# Reading an Antibody Interface Edit by Edit: A DUF4160 Domain Protein

Target, the DUF4160 domain-containing protein from Desulfovibrionaceae: MGTIKRFGKVRLAVFGGEHGRAHFHLAGPGFQCSLDLETLEMLASDAPPAVLRQVREWARANHDVIMAAWEEWNE

Starting binder, an antibody Fv with chains HC and LC, each numbered sequentially: VH: EVQLVESGGGLVQPGKSLKLSCEASGFTFSIYDMHWVRQAPGRGLESVAYISSDGSTTKYADAVKGRFTVSRDNAKNLLFLQMNILKSEDTAMYYCARYFDTLDYWGQGTMVTVSS VL: DIQMTQSPSSLPASLGDRVTINCQASQDISDGLNWYQQKPGKAPKLLIYYADLLQDGVPSRFSGSGSGRDSSFTISSLESEDIGSYYCQQHYTLPVTFGPGTKLEIK

Computed backbone of the complex, before any changes:
Amino acid sequence: MGTIKRFGKVRLAVFGGEHGRAHFHLAGPGFQCSLDLETLEMLASDAPPAVLRQVREWARANHDVIMAAWEEWNE
Amino acid sequence: EVQLVESGGGLVQPGKSLKLSCEASGFTFSIYDMHWVRQAPGRGLESVAYISSDGSTTKYADAVKGRFTVSRDNAKNLLFLQMNILKSEDTAMYYCARYFDTLDYWGQGTMVTVSS
Amino acid sequence: DIQMTQSPSSLPASLGDRVTINCQASQDISDGLNWYQQKPGKAPKLLIYYADLLQDGVPSRFSGSGSGRDSSFTISSLESEDIGSYYCQQHYTLPVTFGPGTKLEIK
């Protein structure tokens, strides 16, 4: 699936072959992290707070899009 | 500072076993996935084993499935590669590398030579 | 598993040249692609992630582009310290896989 949404240079992505809790990846200049798909809590690493606010707003409104991508590539 | 130090390489005969270790420091080991990446002399890079941060998921290159087992001890900041039934084509420098979308920090490598 | 190829396998170039290395995947990998530099006797060093994002501390003469199956890596003006091997690597799906490498040499 790869990158499913861009916020400028920031990418929201879902990758394949992963297992465990449903999650997605964020990457941009100087950072990479992952968030839990259900709670939107940071699972690993760090990101700028303004990016997290923007991403979480979009992810809440588009939860089904992200979940469908995760299920297609990871079960 | 992030450091990864591999050990346990050496000369072994075909069919024998060897266990590699990687000691991590300078970062929170338990939140990073890890890879073992090898490089045969004069050749390219190959990820042979992957393990998730909590150890629950592992993946292997086809060439090593059933022979190699990756594991980790998060309390001791250690990553391991158990290599069984070694073959001459397993001769390579073996690196541990931490993974989060990228392999951003690598150890110096430990050399494994499989020869009769 | 996703198979990666690179071209060229060996690249002689002169100081100051613009150098481009290509990478192809056996399937669409979106921008899930990284580039590494390896100097002789050393571990690889990450240069580019997500196809076009520059790792901190990497000179701006390095860049990447591409999406889908085809990606490229460019050095805008070759310097002597850029000698080494360059690898692409997909992280679109586990297990990650590398291209076979491109050996960059000064002629």
């Amino acid at each position: 699936m790869g990158t499913i949404k861009r916020f400028g240079k920031v990418r929201l992505a879902v990758f394949g072959g992963e297992h465990g809790r449903a999650h997605f990846h964020l990457a941009g200049p100087g950072f990479q992290c992952s968030l839990d798909l259900e709670t939107l809590e940071m699972l690993a690493s760090d990101a700028p707070p303004a990016v997290l606010r923007q991403v979480r707003e979009w992810a809440r409104a588009n939860h089904d899009v992200i979940m469908a991508a995760w299920e297609e590539w990871n079960e | 500072e992030v450091q990864l130090v591999e050990s346990g390489g050496g000369l072994v005969q075909p069919g024998k076993s060897l266990k590699l270790s990687c000691e991590a420091s300078g970062f929170t080991f338990s939140i990073y996935d890890m890879h073992w990446v090898r490089q045969a002399p004069g050749r390219g890079l190959e990820s042979v084993a992957y393990i998730s941060s909590d150890g629950s998921t592992t993946k292997y290159a086809d060439a090593v499935k059933g022979r190699f087992t990756v594991s980790r001890d998060n309390a001791k900041n250690l990553l391991f590669l158990q290599m069984n039934i070694l073959k001459s084509e397993d001769t390579a420098m073996y690196y541990c590398a931490r993974y989060f979308d990228t392999l951003d920090y690598w150890g110096q490598g430990t050399m494994v030579t499989v020869s009769s | 598993d996703i198979q990666m190829t690179q071209s060229p396998s060996s690249l002689p170039a002169s100081l100051g040249d613009r150098v481009t290395i290509n990478c192809q995947a056996s399937q669409d990998i979106s921008d899930g692609l990284n580039w590494y530099q390896q100097k002789p006797g050393k571990a690889p060093k990450l240069l580019i992630y997500y196809a076009d994002l520059l790792q901190d501390g990497v000179p701006s003469r390095f860049s990447g582009s591409g999406s889908g199956r085809d990606s490229s890596f460019t050095i805008s003006s070759l310097e002597s310290e850029d000698i080494g091997s360059y690898y692409c690597q997909q992280h679109y799906t586990l297990p990650v896989t590398f291209g076979p490498g491109t050996k960059l040499e000064i002629k």

All structures here are models, and every stated effect on binding is a computed estimate that no experiment has tested.

## 1. LC Leu94→Phe

Leu94, in CDR-L3, shared a backbone-to-backbone hydrogen bond with target Gly16 and packed against target Gly17 and Glu18. The edit replaced it with a larger, aromatic residue. Predicted affinity was lower than for the starting design, which remained the running best. Phe94 kept all of those contacts, though nearby LC Thr93 lost its side-chain hydrogen bond to the backbone of target Gly17. The contacts explain little; the bulk of Phe may simply have suited this spot less well.

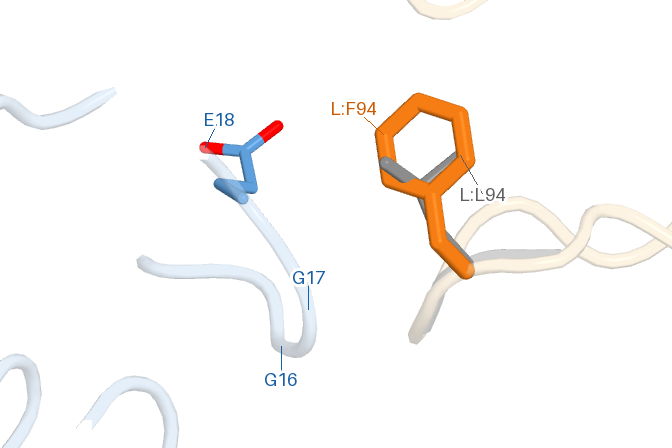
LC Leu94→Phe beside target Gly16, Gly17 and Glu18, with the old side chain in gray, the new one in orange and the target residues in blue. Dashes in these pictures mark polar contacts in a single prediction; the text goes by what most predictions agree on, which may be fewer bonds.

## 2. LC His91→Val

His91, also in CDR-L3, lay against target Phe15. The edit exchanged its polar ring for a small aliphatic side chain. The variant is expected to be a much weaker binder, so the running best did not change. Val91 could not be placed with confidence in the model, and no contact was assigned to it. Val is smaller and has no ring, so it probably could not fill in for His against Phe15.

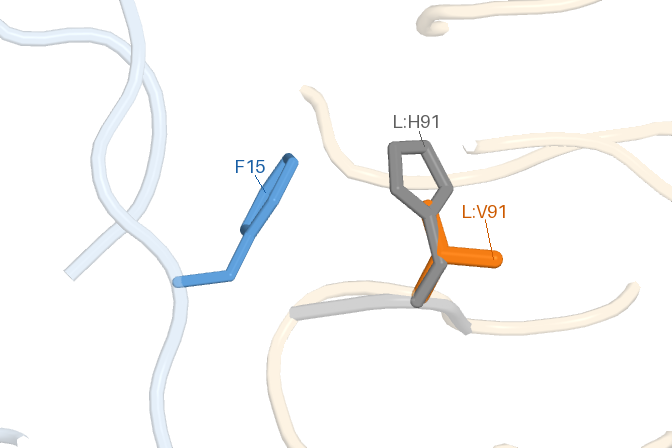
LC His91→Val beside target Phe15.

## 3. LC Tyr49→Trp

Tyr49 is a framework residue next to CDR-L2. Its side chain hydrogen-bonded to the backbone of target Gly28 and Gly30 and packed against target Gln32. With Trp in its place, the variant came out far behind in the prediction and was not carried forward. Trp49 touched target Ala27 and Gln32 but made neither hydrogen bond. HC Phe100 gained a hydrogen bond from its own backbone to Gln32 and lost its packing on target Ser45. Trp is larger than Tyr, and that extra size is a likely source of the trouble.

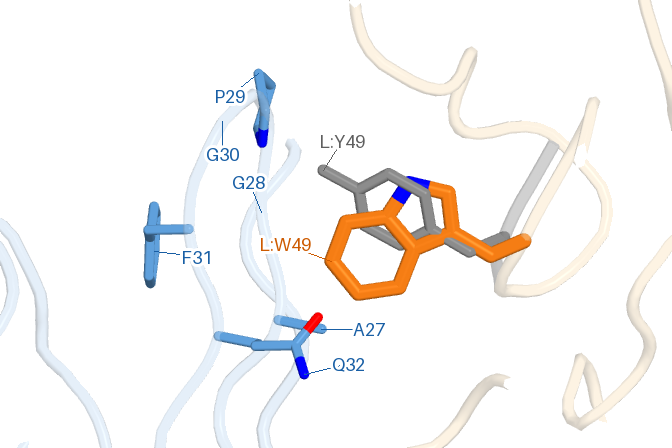
LC Tyr49→Trp beside the target stretch from Ala27 to Gln32.

## 4. LC Asp31→Met with LC Leu53→Tyr

Two edits were made together. Asp31, in CDR-L1, hydrogen-bonded to target Thr3 and formed salt bridges with target Arg6 and Arg11. Leu53, in CDR-L2, packed against target Arg11, Gly28 and Pro29. Computed binding went down sharply, and the running best stood. Neither new side chain had a reliable position in the model. Met carries no charge and cannot form a salt bridge, which probably contributed, but the pair was never separated, so the loss cannot be assigned to either edit.

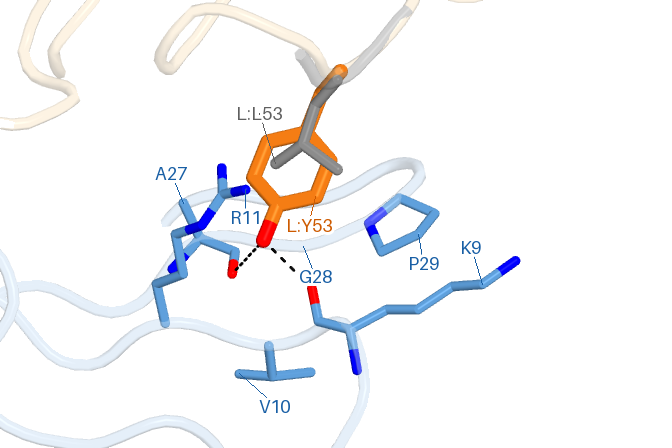
LC Leu53→Tyr, one of the two edits, beside target Lys9, Val10, Arg11, Ala27, Gly28 and Pro29.

## 5. LC Tyr50→Ile

Tyr50, in CDR-L2, packed against target Arg11, Phe15 and Ala27. The edit kept a hydrophobic residue but removed the aromatic ring. Predicted affinity was much lower, and the running best was again retained. Ile50 had no dependable placement, so none of the three contacts could be confirmed. A likely reason is that Ile lacks the broad, flat ring that Tyr offered to this mixed surface.

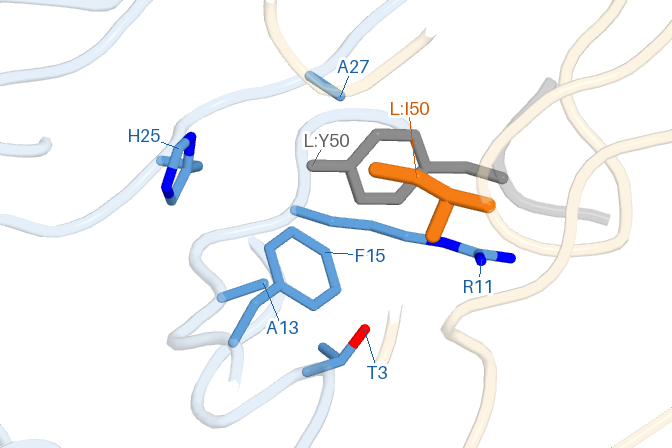
LC Tyr50→Ile beside target Thr3, Arg11, Ala13, Phe15, His25 and Ala27.

## 6. HC Asp101→Ala

Asp101, in CDR-H3, hydrogen-bonded to target His25 and packed against it. Ala removed both the charge and most of the side chain. This variant came out ahead in the prediction and became the running best, with Ala101 carried forward. Ala101 made only slight contact with target Phe15, His25 and Gln32. HC Thr102 gained a hydrogen bond to Gln32, while HC Lys59 and LC Thr93 each lost one to the backbone of target Gly17. On balance, the contacts do not account for the gain. A small, uncharged residue may just suit this spot better.

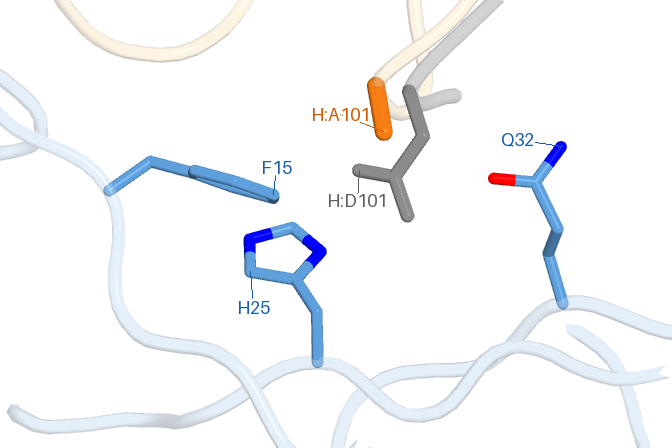
HC Asp101→Ala beside target Phe15, His25 and Gln32.

## 7. HC Ile31→Ser with LC Tyr92→Val

This variant also joined two edits. Ile31, in CDR-H1, packed against target Ala44. Tyr92, in CDR-L3, packed against target Met1, Gly2 and Trp73 and shared a backbone-to-backbone hydrogen bond with target Gly16. The double variant is expected to be a stronger binder, and both edits entered the running best. Ser31 showed no lasting contact with the target. Val92 kept the backbone bond and the packing on Met1 and Gly2 but lost Trp73, while HC Phe100 now also reached target His25. The contacts do not explain the gain, and credit cannot be divided between the edits.

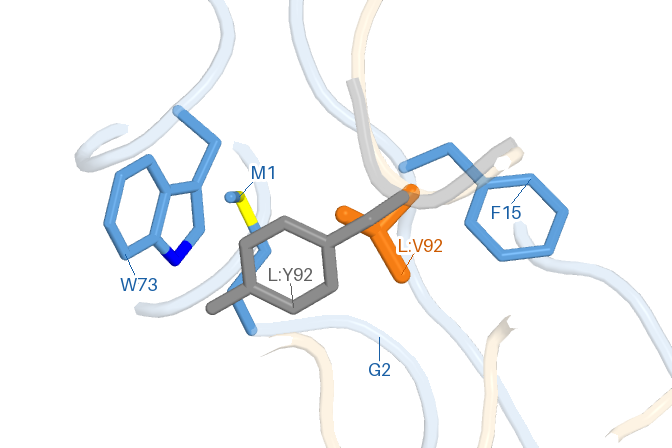
LC Tyr92→Val, one of the two edits, beside target Met1, Gly2, Phe15 and Trp73.

## 8. LC Tyr49→Glu

The framework position 49 was edited again. Tyr49 still held its side-chain hydrogen bonds to the backbone of target Gly28 and Gly30 and its packing on Gln32. Glu put a negative charge there instead of a ring. Computed binding fell by a wide margin, and Tyr49 stayed. The model gave Glu49 no trustworthy position. The likely problem is that a charged, non-aromatic side chain could not replace the packing of Tyr.

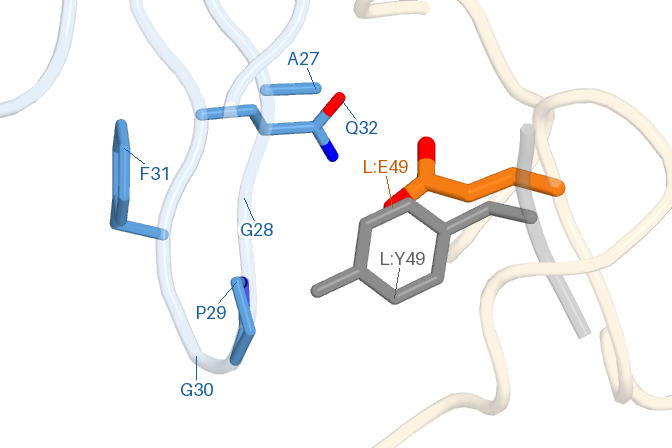
LC Tyr49→Glu beside the target stretch from Ala27 to Gln32.

## 9. HC Phe100→Leu

Phe100, in CDR-H3, packed against target His25, Gln32, Cys33, Ser34 and Ala44. Leu is smaller and not aromatic. Predicted affinity was higher, and Leu100 joined the running best. Leu100 itself touched only Cys33 and Ala44. Around it, HC Ser31 gained a side-chain hydrogen bond to the backbone of target Leu43 and packing on Ala44, and LC Tyr49 gained packing on target Ala27; LC Val92 lost Gly2. The smaller side chain may have fitted better and let its neighbors settle closer to the target.

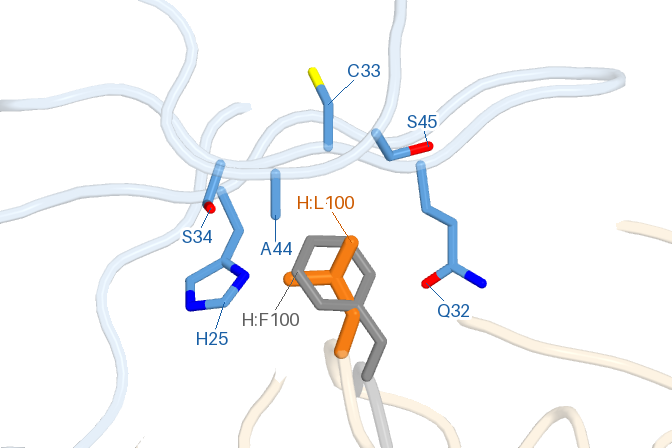
HC Phe100→Leu beside target His25, Gln32, Cys33, Ser34, Ala44 and Ser45.

## 10. HC Leu100→Ile

Leu100 packed against target Cys33 and Ala44, and the edit swapped it for an aliphatic residue of the same size but different branching. Computed binding was essentially unchanged, so Leu100 was kept. Ile100 held both contacts and added target Gln32. The two side chains are similar in size and greasiness, which probably explains the tie.

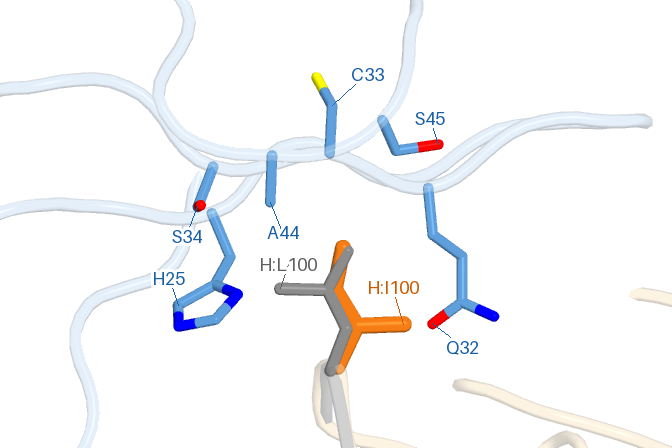
HC Leu100→Ile beside target His25, Gln32, Cys33, Ser34, Ala44 and Ser45.

## 11. LC His91→Tyr

His91 still lay against target Phe15. This edit preserved an aromatic ring but made the side chain larger. The variant fell far behind the running best in the prediction, and His91 remained. Tyr91 also packed against Phe15, so that contact alone was not enough. The larger size of Tyr is a plausible cause.

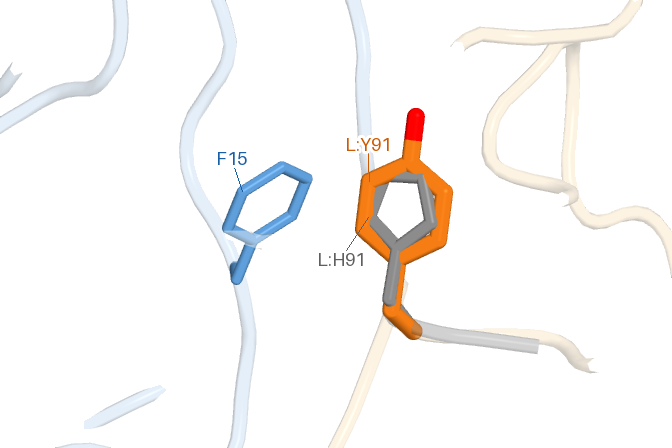
LC His91→Tyr beside target Phe15.

## 12. HC Thr57→Gln with LC Val92→Ile

Thr57, in CDR-H2, packed against target His19. Val92 packed against target Met1 and kept its backbone-to-backbone bond with Gly16. Both side chains were lengthened in one variant. It is expected to bind about as well as the running best, which was left as it was. Gln57 still touched His19, Ile92 added Gly2 and Trp73 to its contacts, and HC Lys59 packed against Gly17. These extra contacts brought no predicted benefit; whether each edit was neutral or the two offset each other is unknown.

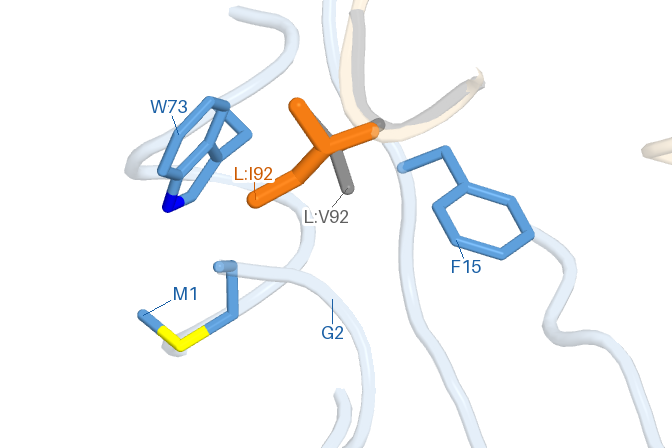
LC Val92→Ile, one of the two edits, beside target Met1, Gly2, Phe15 and Trp73.

## 13. LC Asp56→Thr

Asp56, in CDR-L2, sat at the margin of the interface, with only slight contact with target Gly30. Thr removed its charge. Predicted affinity did not move appreciably, and Asp56 was retained. Thr56 made the same faint contact, so there was probably little here to gain or lose.

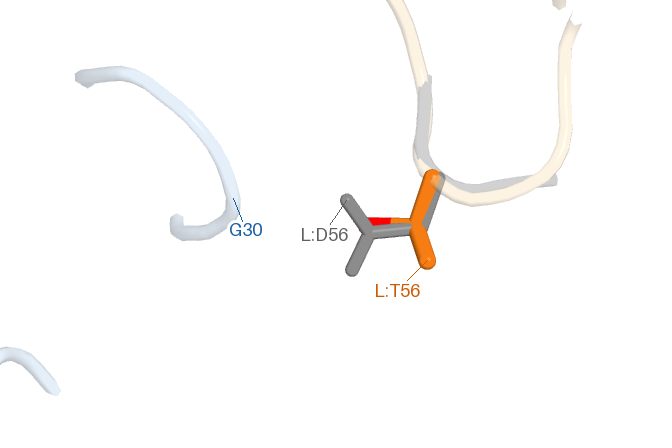
LC Asp56→Thr beside target Gly30.

## 14. HC Leu100→Tyr

Leu100 again began with its packing on target Cys33 and Ala44. Tyr brought back an aromatic ring and added a hydroxyl group. The variant is expected to be a far weaker binder, and Leu100 stayed. Yet Tyr100 made more contacts: it packed against Gln32, Cys33, Ser34, Ala44 and Ser45 and hydrogen-bonded to Ser34 and to the backbone of Ser34 and Ala44. Meanwhile HC Ser31 lost its contacts with Leu43 and Ala44, and LC Tyr49 lost Ala27. The bulkier side chain probably cost more by disturbing its neighbors than its own contacts returned.

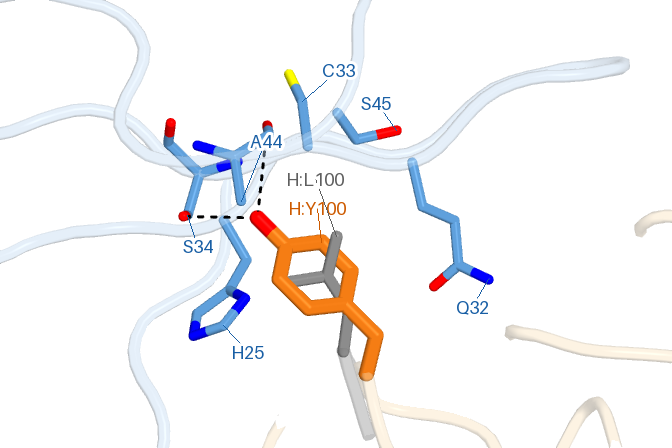
HC Leu100→Tyr beside target His25, Gln32, Cys33, Ser34, Ala44 and Ser45.

## 15. LC Tyr49→Phe

Tyr49 now packed against target Ala27 and Gln32, with its side chain hydrogen-bonded to the backbone of Gly28 and Gly30. Phe removed only the hydroxyl group. Computed binding held level, and the running best kept Tyr49. Phe49 lost both hydrogen bonds but preserved the packing. This suggests that the ring mattered more here than the hydroxyl.

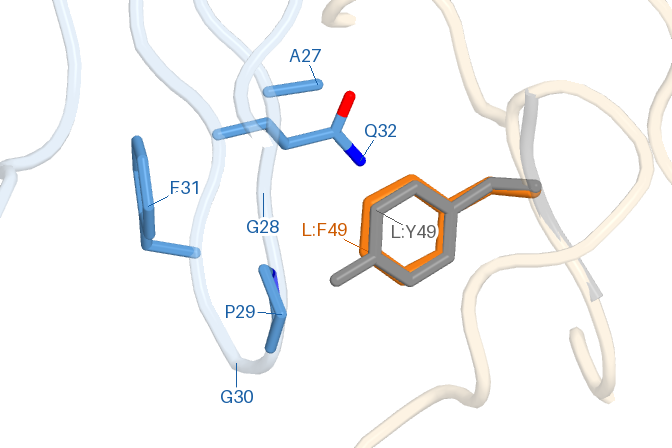
LC Tyr49→Phe beside the target stretch from Ala27 to Gln32.

## 16. HC Ser31→Val

Ser31 hydrogen-bonded through its side chain to the backbone of target Leu43 and packed against Ala44. Val could offer only the packing. The prediction put the variant level with the running best, and Ser31 was kept. Val31 still lay against Ala44 but made no hydrogen bond. Its greasier surface may have made up for the lost polar contact.

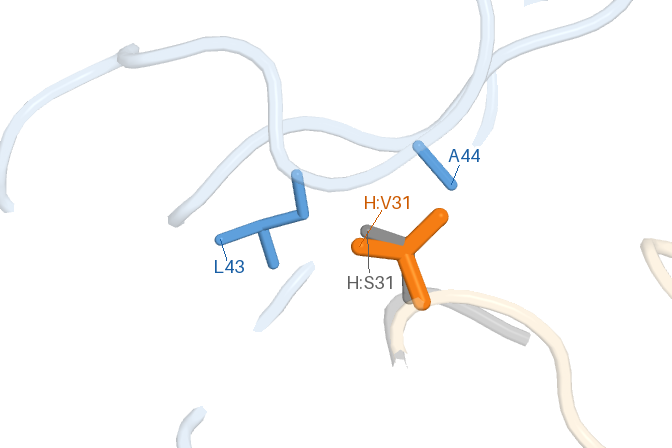
HC Ser31→Val beside target Leu43 and Ala44.

## The overall best design

The best design was the one reached with HC Phe100→Leu. It carried HC Ile31→Ser, HC Phe100→Leu, HC Asp101→Ala and LC Tyr92→Val, and its predicted affinity was far higher than that of the starting design.

Final binder, chains HC and LC: VH: EVQLVESGGGLVQPGKSLKLSCEASGFTFSSYDMHWVRQAPGRGLESVAYISSDGSTTKYADAVKGRFTVSRDNAKNLLFLQMNILKSEDTAMYYCARYLATLDYWGQGTMVTVSS VL: DIQMTQSPSSLPASLGDRVTINCQASQDISDGLNWYQQKPGKAPKLLIYYADLLQDGVPSRFSGSGSGRDSSFTISSLESEDIGSYYCQQHVTLPVTFGPGTKLEIK

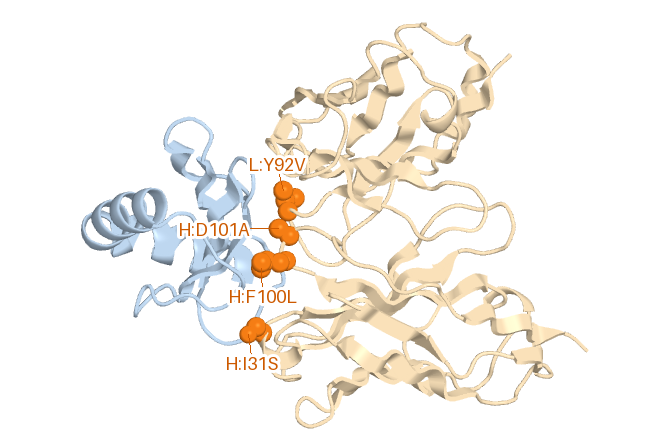
The whole final complex, with the target in pale blue, the binder in pale orange and the side chains that differ from the start as orange spheres.

## What this target wants from a binder

The predictions favored a light chain that kept its main contact residues. At LC 49 they favored a Tyr-sized aromatic ring: Phe served as well as Tyr, while Trp and Glu did badly. LC 50 favored Tyr over Ile against target Arg11, Phe15 and Ala27. LC 91 favored His, since both the smaller Val and the larger Tyr were costly beside target Phe15. LC 94 favored Leu over Phe.

Target Arg6 and Arg11 appeared to call for negative charge. In the final model LC Asp31 and LC Asp52 supplied it, although Asp31 was tested only together with Leu53, and Asp52 was never edited.

On the heavy chain, the predictions favored a medium-sized aliphatic residue at HC 100, where Leu and Ile were equivalent, Phe was poorer and Tyr much poorer. They favored Ala over Asp at HC 101. HC 31 accepted Ser or Val equally. The benefit of changing HC Ile31 and LC Tyr92 belongs to the pair, not to either edit alone.

What to avoid, on these predictions, is bulk at HC 100, LC 91 and LC 94, and the loss of aromatic rings at LC 49 and LC 50. Counting contacts is also a poor guide: Tyr at HC 100 made more of them and fared far worse, while Ala at HC 101 made fewer and fared better.